Researcher: The target is an archaeal clan AA aspartic protease, and the binder is an 83-residue helical minibinder.

Target sequence: MGYVRVRGFIANPIDRNLKAELEFIVDTGAIYTVIPKNVAEELGLKELGRRKFKMADGSVVEFPVSEAYITINGEGVTSLVAIADERTPVLLGVTTLELLGLQVDPVSGKLVPLELMIL

Starting binder: DPEALDIRLYLIFVLAALRRGNPELARHYRRILVRKLRRYRRRHGRARMRADFREMMRDAARSMGFSDAEARELFRSILRDVQ

Co-folded model of the target and the binder:
Amino acid sequence: MGYVRVRGFIANPIDRNLKAELEFIVDTGAIYTVIPKNVAEELGLKELGRRKFKMADGSVVEFPVSEAYITINGEGVTSLVAIADERTPVLLGVTTLELLGLQVDPVSGKLVPLELMIL
Amino acid sequence: DPEALDIRLYLIFVLAALRRGNPELARHYRRILVRKLRRYRRRHGRARMRADFREMMRDAARSMGFSDAEARELFRSILRDVQ
């Protein structure tokens, strides 16, 4: 099973005209969606805080976190995103998936609706 | 501040659930949000918690298409739960 990839849009949460199209690697091991710094700057995203992330090599790096509006398959939501350098893959993380009501179907490799258990 | 980011995250979860018309899910996330706000208040004081949460609510509500009146009511309602 290869990586699940999806095209979507990311926008400034207030000024939706400031937007960019990205291809995301869906990563259910990532808490936050990750975007490149140059995209965040282009969109004028405001740093709301910083958070430590454990990288694949075991190192710990601190990245800014911002709010951004993310649209997948025509459905959009405000989500938190980590802002990393261009070497870090562009990831669609688990909190953005939950906000969109989506999960990965491991058989098809596609994003499908998420049913929550807590009702 | 990781605690502030967690509060922003769960506030966004509450608002998203309300936009989808799922009030039971919104209440679930709201309970978590209230616990995090109580911890934030213990650490930083009531005045700072209130000021920070007001800004967080304004940012998230505007991004998600809630009116200022809706945002004020949610702010006050959630803070009543924090007491």
């Amino acid at each position: 099973m290869g990586y699940v990839r999806v095209r979507g849009f990311i926008a400034n949460p207030i000024d939706r005209n400031l937007k960019a199209e990205l291809e995301f690697i869906v990563d259910t091991g990532a808490i936050y969606t990750v975007i490149p710094k140059n995209v965040a700057e282009e969109l004028g995203l405001k740093e709301l805080g910083r958070r430590k992330f454990k990288m694949a090599d075991g190192s710990v790096v601190e990245f800014p976190v911002s709010e951004a509006y993310i649209t997948i398959n025509g459905e959009g939501v405000t989500s938190l995103v980590a802002i990393a350098d261009e070497r870090t893959p562009v990831l669609l993380g688990v909190t953005t998936l939950e906000l969109l009501g989506l999960q990965v179907d491991p058989v098809s490799g596609k994003l499908v609706p998420l049913e929550l258990m807590i009702l | 501040d990781p605690e502030a980011l967690d509060i922003r995250l769960y506030l966004i979860f509450v608002l998203a659930a309300l936009r989808r018309g799922n009030p039971e899910l919104a209440r679930h996330y709201r309970r978590i949000l209230v616990r995090k706000l109580r911890r934030y208040r213990r650490r930083h004081g009531r005045a700072r918690m209130r000021a920070d949460f007001r800004e967080m609510m304004r940012d998230a509500a505007r991004s998600m298409g809630f009116s200022d009146a809706e945002a004020r009511e949610l702010f006050r309602s959630i803070l009543r739960d924090v007491q």

What is the site like?

Modeller: It spans strands, a loop and a helix. The binder's first helix lies across nonpolar target residues, including L48, V65, L80 and L99, with charged R51, E67 and E98 nearby. Its second helix reaches target E98, and its third meets target P13 and T78. All the structures and binding effects here come from computation, not measurement.

Researcher: The starting binder is our working design until something improves on it. What does L5E/L25T do?

Modeller: Predicted affinity falls sharply. Binder L5, in the first helix, rests against target L48, G49, R50, R51 and V65, while L25, in the second, only grazes target L116. The variant cannot be placed reliably. Putting a charge at the well-packed position 5 is the likelier cause, though the swaps are not separated.

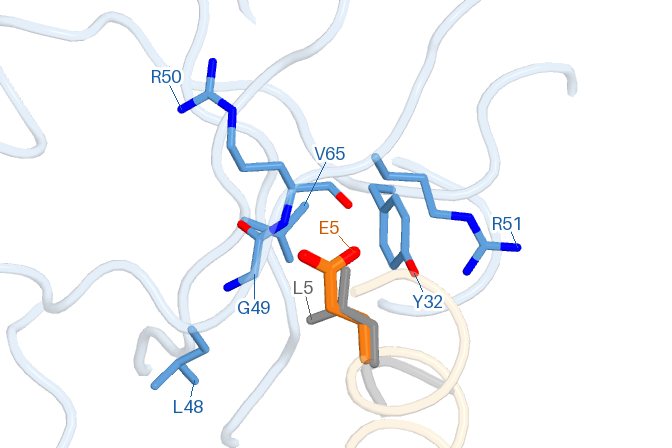
L5E overlaid on the earlier pose near target L48, R51 and V65, with the old side chain gray, the new one orange and target residues blue. These views use one predicted model apiece and draw its polar contacts as dashes; the text counts only contacts that most of the models share.

Researcher: What about L9N/S63I?

Modeller: That design ranks far worse. Binder L9, in the first helix, packs against target L80 and T95. S63, in the third, hydrogen-bonds to target T78 and the P13 backbone. No dependable pose emerges, but asparagine makes a nonpolar contact polar and isoleucine removes a hydroxyl, so either could be responsible.

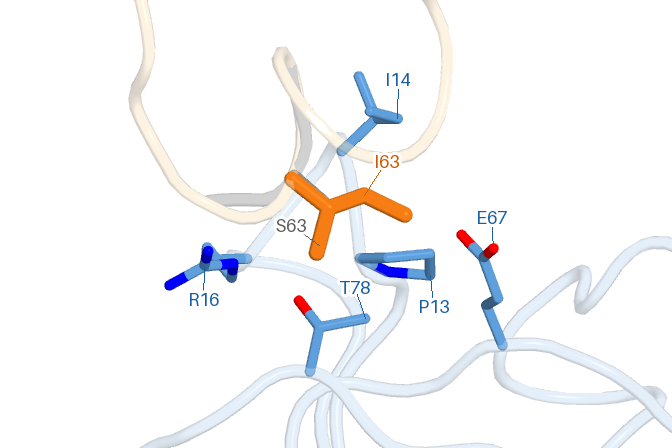
S63I overlaid on the earlier pose, beside target P13, R16 and T78.

Researcher: And R8Y/F13L, both in the first helix?

Modeller: It is expected to be a much weaker binder. Binder R8 touches target L48 and forms a salt bridge with target E67, while F13 covers target T95, E98 and L99. The new contacts are uncertain. Losing the charge, the ring at position 13 or both may explain the drop.

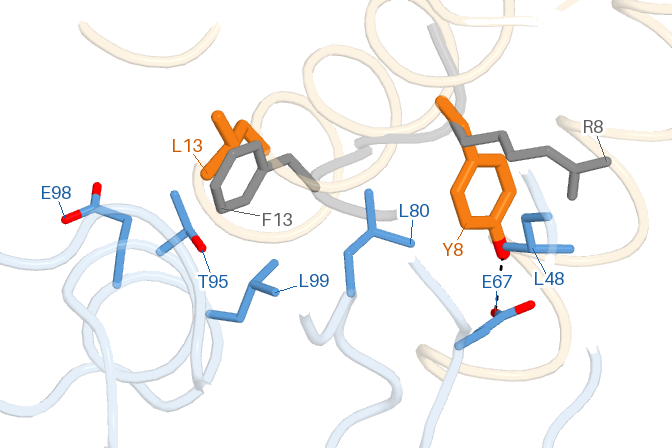
R8Y/F13L with target L48, E67, T95, E98 and L99.

Researcher: What happens with R8L alone?

Modeller: It is predicted to impair binding severely, and leaves no trustworthy pose. Leucine could in principle still touch target L48, but cannot pair with target E67. I infer that arginine's charge or reach matters in this design.

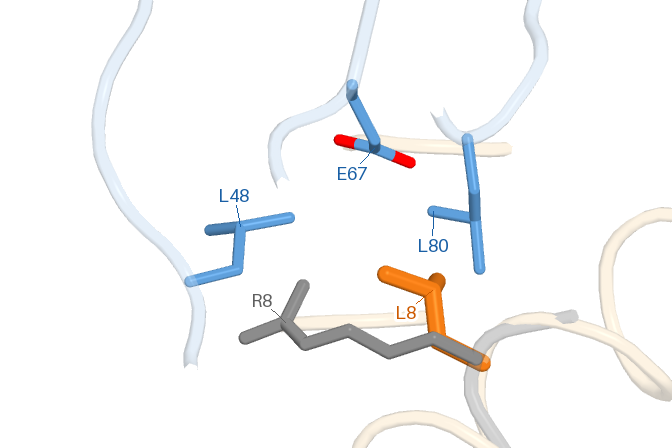
R8L beside target L48, E67 and L80.

Researcher: How does R8V/E24K fare?

Modeller: It ranks worse, so we keep the starting binder. Valine also lacks the length and charge that R8 offers target L48 and E67. Binder E24, in the second helix, has no lasting target contact, and with the variant's placement unresolved, the lysine's contribution is unclear.

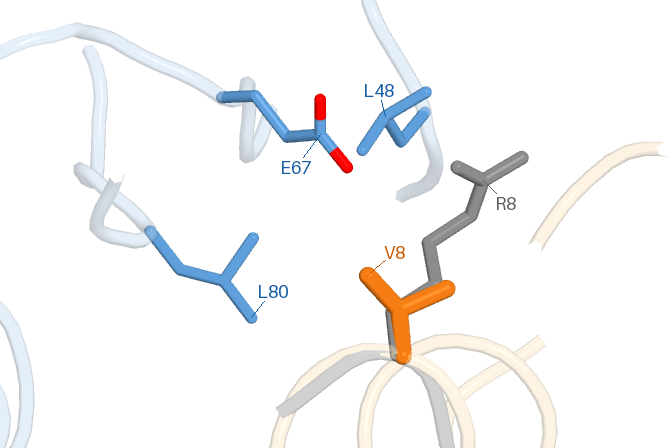
R8V beside target L48, E67 and L80.

Researcher: What does Y29K do in the second helix?

Modeller: Predicted affinity rises, and this becomes the working design. The tyrosine's hydrogen bond to target E98 gives way to a salt bridge from lysine. A flexible, positive side chain seems the better partner for that carboxylate, and as the only swap, it earns the credit.

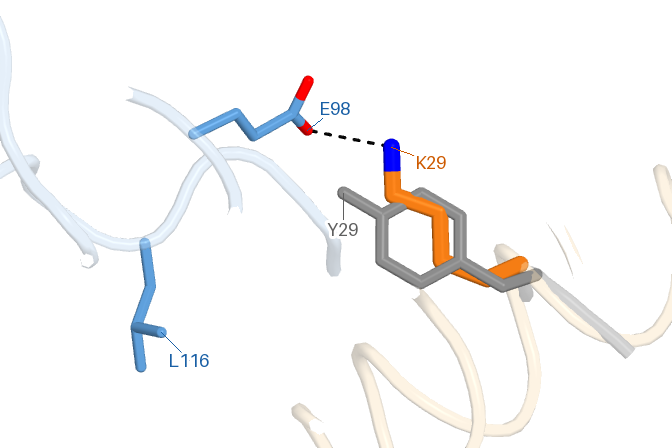
Y29K with target E98 and L116.

Researcher: And D59H/S63T in the third helix?

Modeller: The pair is predicted to improve binding, and both swaps carry forward. Binder D59, paired with target K46 at the start, only brushes target E67 in the working design; histidine instead packs against target L48. Threonine keeps serine's contact with target P13 and its backbone hydrogen bond to target R16, adds packing on target I14, and hydrogen-bonds to target E67 in place of T78.

Extra packing or removing a negative charge near a glutamate could help, but neither swap is isolated. Binder R8 also loses its salt bridge to target E67, so that bridge appears dispensable here.

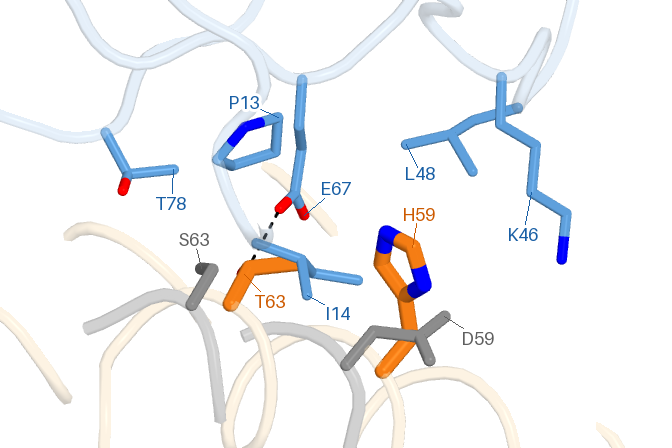
D59H/S63T among target P13, I14, L48, E67 and T78.

Researcher: What comes of P2D/I12L?

Modeller: It ranks better and becomes the working design. At the start of the first helix, proline hardly reaches target R51, whereas aspartate lies against it and forms a salt bridge. Further along, binder I12 touches target E67, L80 and L99, while leucine rests on target T78.

Elsewhere, binder R19 gains a hydrogen bond to the target G76 backbone, H59 meets target I14, T63 moves its hydrogen bond from target E67 to T78, and L5 loses target R50. The new charge pair is a plausible benefit, but so is this wider adjustment.

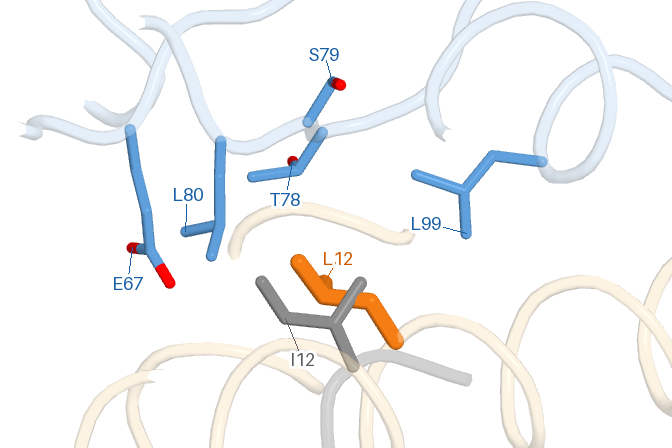
I12L with target E67, T78, L80 and L99.

Researcher: How about L9K?

Modeller: Predicted affinity falls, so leucine stays. Both side chains lie against target L80 and T95, so the contacts alone don't explain it. Lysine may pay a price for bringing a charge to a largely nonpolar patch without a partner.

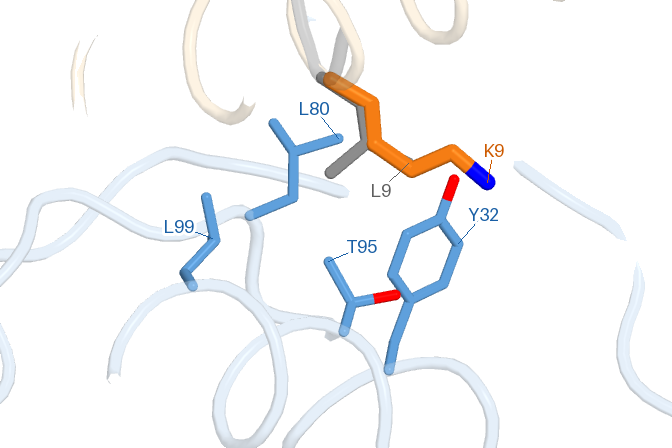
L9K near target Y32, L80, T95 and L99.

Researcher: What does L12Y/R20Y give?

Modeller: It is predicted to be neutral and is not kept. Binder Y12 retains the contact with target T78 and adds packing and a hydrogen bond with target E67. Late in the first helix, R20's hydrogen bond to the target L99 backbone is replaced by one from tyrosine to the backbone of target L100, which it also leans on. Binder R8 regains its bridge to target E67. Added contacts evidently need not improve a prediction.

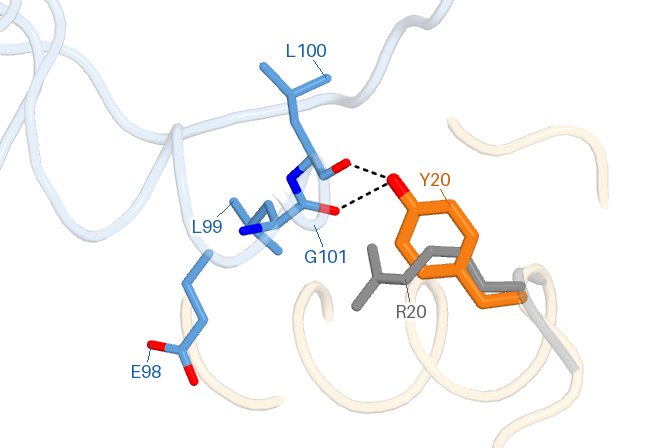
R20Y beside target E98, L99, L100 and G101.

Researcher: And D2N/L5F?

Modeller: Predicted affinity holds about level, and the working design stands. Asparagine still touches target R51 but gives up the salt bridge. Phenylalanine keeps leucine's contacts with target L48, G49 and V65 and extends to R50 and R51, while binder T63 loses target I14. Gains and losses may cancel, or each may matter little.

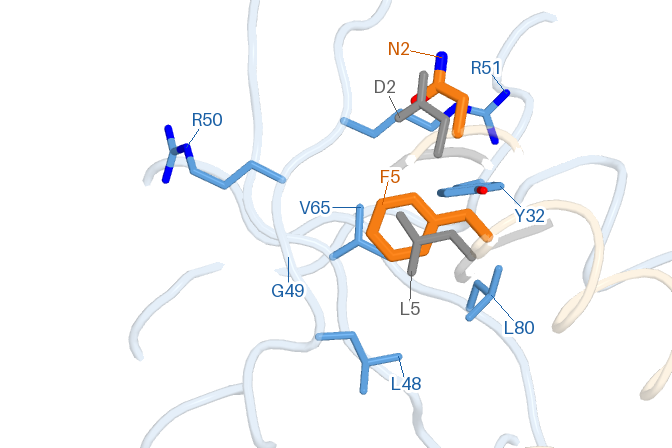
D2N/L5F with target L48, G49, R50, R51 and V65.

Researcher: What about L12F/M64R?

Modeller: That design is predicted to be strongly deleterious. Phenylalanine spreads beyond target T78 to E67, S79, L80 and L99. In the third helix, methionine's packing on target V77 and T78 becomes a hydrogen bond from arginine to the T78 backbone. Binder R8 recovers its salt bridge, but R19 loses target G76, and R62 and T63 both lose target I14. The similarly bulky Y12 is tolerated in its own pairing, which casts suspicion on M64R without isolating it.

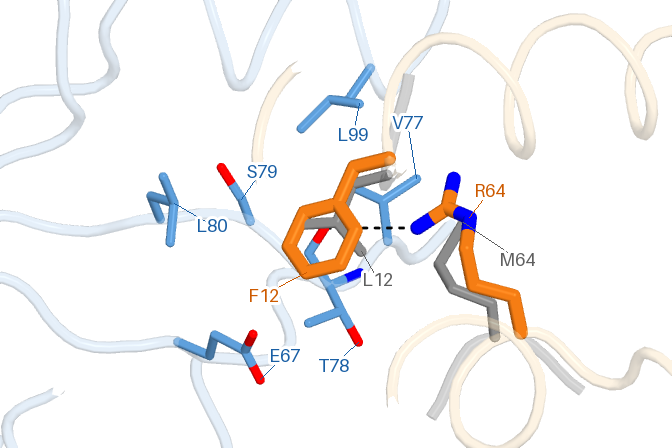
L12F/M64R among target E67, V77, T78, L80 and L99.

Researcher: How does Y10F compare?

Modeller: It ranks about the same, and tyrosine stays. Neither ring makes a lasting target contact from this first-helix position, so the hydroxyl seems to matter little.

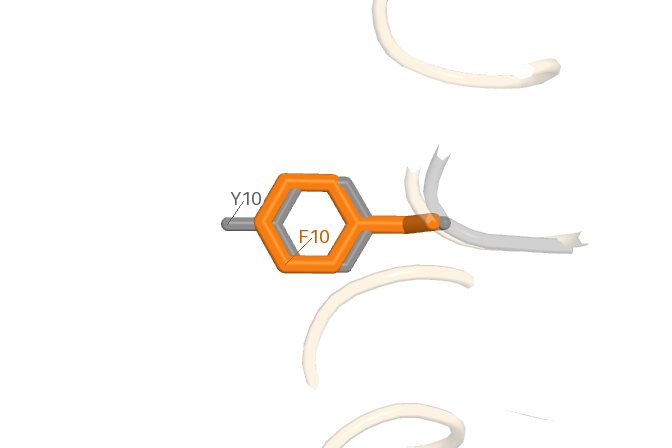
Y10F, with no target residue close enough to draw.

Researcher: And R20M/N22E?

Modeller: It is expected to be a weaker binder. Binder R20 donates a hydrogen bond to the target L99 backbone, whereas methionine merely skims target L99, L100 and G101. Binder position 22, in a loop, makes no steady contact either way. The lost hydrogen bond is the simplest explanation, though the more negative overall charge could contribute.

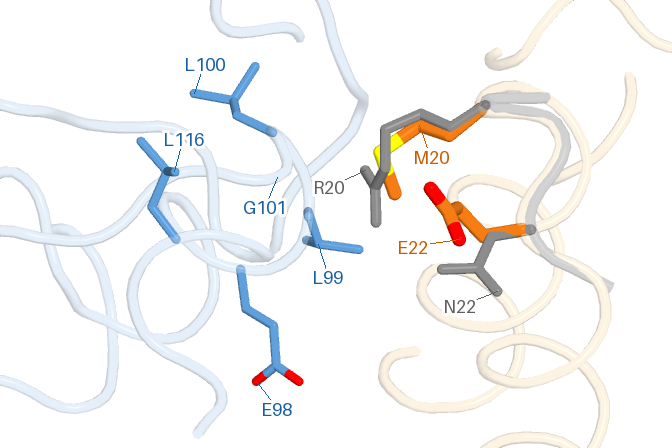
R20M/N22E with target L99, L100 and G101.

Researcher: What does F13Y do?

Modeller: Predicted binding is essentially unchanged, so phenylalanine remains. Tyrosine preserves the packing on target T95, E98 and L99 and adds a hydrogen bond to E98, but binder K29 loses its salt bridge to that same glutamate. One polar partner appears to substitute for another.

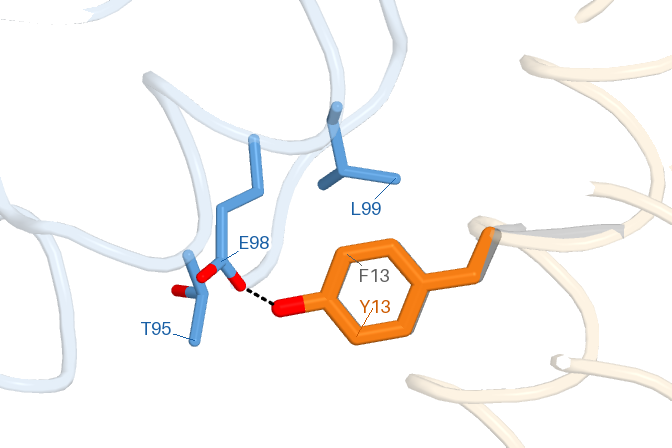
F13Y against target T95, E98 and L99.

Researcher: What happens with L9T/T63M?

Modeller: Predicted affinity falls steeply. Where binder L9 sits against target L80 and T95, the shorter threonine only grazes them and target Y32. Binder M63 keeps target P13, R16 and T78 and adds E67, but loses the I14 contact and the hydrogen bond to T78. Binder R19 also lets go of target G76, and H59 of target I14. Either swap could be loosening the fit.

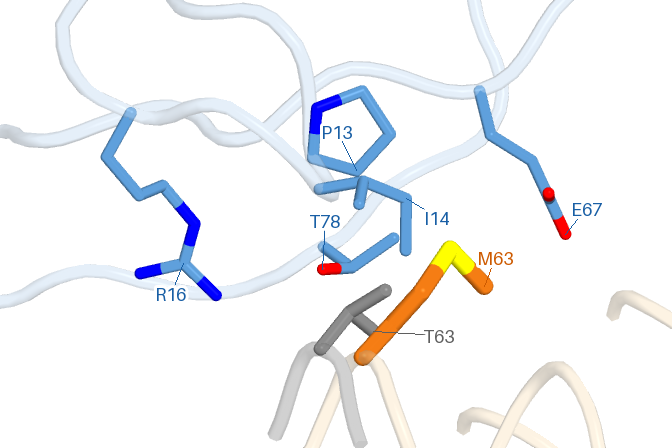
T63M with target P13, I14, R16, E67 and T78.

Researcher: How about A61G?

Modeller: The swap is predicted to be neutral and is not carried forward. Neither residue keeps contact with the target from this third-helix position. Glycine often destabilizes helices, but no such cost shows in the ranking.

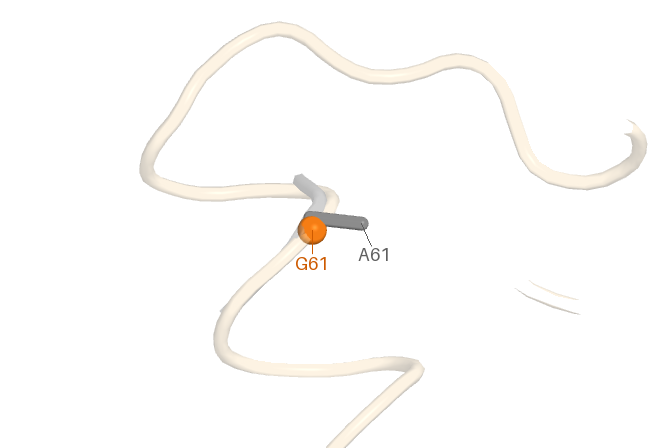
A61G, with no target residue near enough to show.

Researcher: And L5V/H59Q?

Modeller: It is predicted to impair binding. Valine touches target G49 and R51 but gives up leucine's contacts with target L48 and V65. In the working design, binder H59 packs against target I14 and hydrogen-bonds to target E67, while glutamine holds no steady contact. Binder R62 and T63 lose target I14 too. Although binder R8 regains its salt bridge and L12 reaches target L80, the losses around either swap may outweigh that.

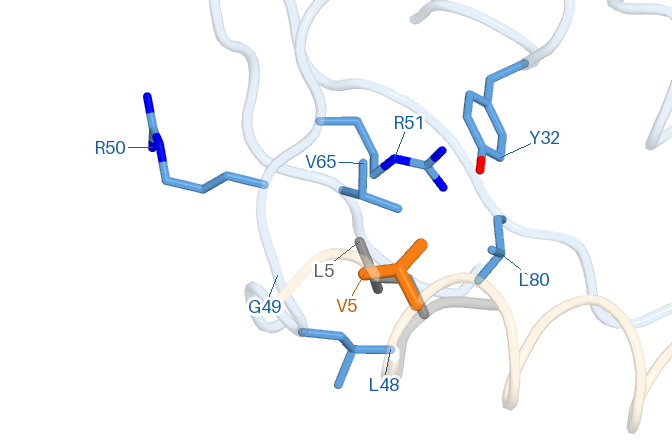
L5V near target L48, G49, R51 and V65.

Researcher: Which design is best overall?

Modeller: The one carrying P2D/I12L/Y29K/D59H/S63T. It ranks far better than the start, and its interface is predicted with confidence.

Final binder: DDEALDIRLYLLFVLAALRRGNPELARHKRRILVRKLRRYRRRHGRARMRADFREMMRHAARTMGFSDAEARELFRSILRDVQ

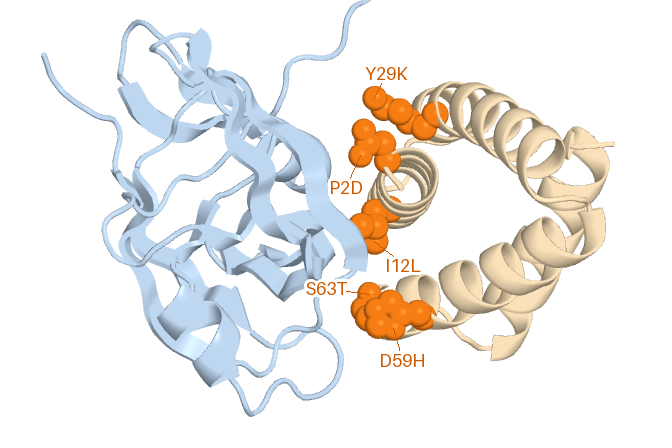
The whole final complex, with the target pale blue, the binder pale orange and side chains that differ from the start as orange spheres.

Researcher: What does this target want from a binder?

Modeller: The predictions favor a nonpolar face on the first helix: leucine or possibly phenylalanine at 5 against target L48 and V65, leucine at 9 against target L80 and T95, leucine at 12 on target T78, and an aromatic ring at 13 over target T95, E98 and L99.

Around that face, they favor complementary polar groups. Lysine at 29, paired with target E98, has the most direct support, along with keeping arginine at 8 beside target L48. Binder D2 and D6 pair with target R51, while R19 and R20 bond to the target backbone at G76 and L99. On the third helix, the preferred design sets H59 against target I14 and E67, a small hydroxyl-bearing T63 between target P13, I14 and T78, and nonpolar M64 on target V77 and T78.

They disfavor lysine at 9 and leucine at 8. Less certainly, because those swaps come in pairs, they also disfavor charged or smaller residues at 5, small polar ones at 9, losing the hydrogen-bond donor at 20, glutamine at 59, larger nonpolar residues at 63 and arginine at 64.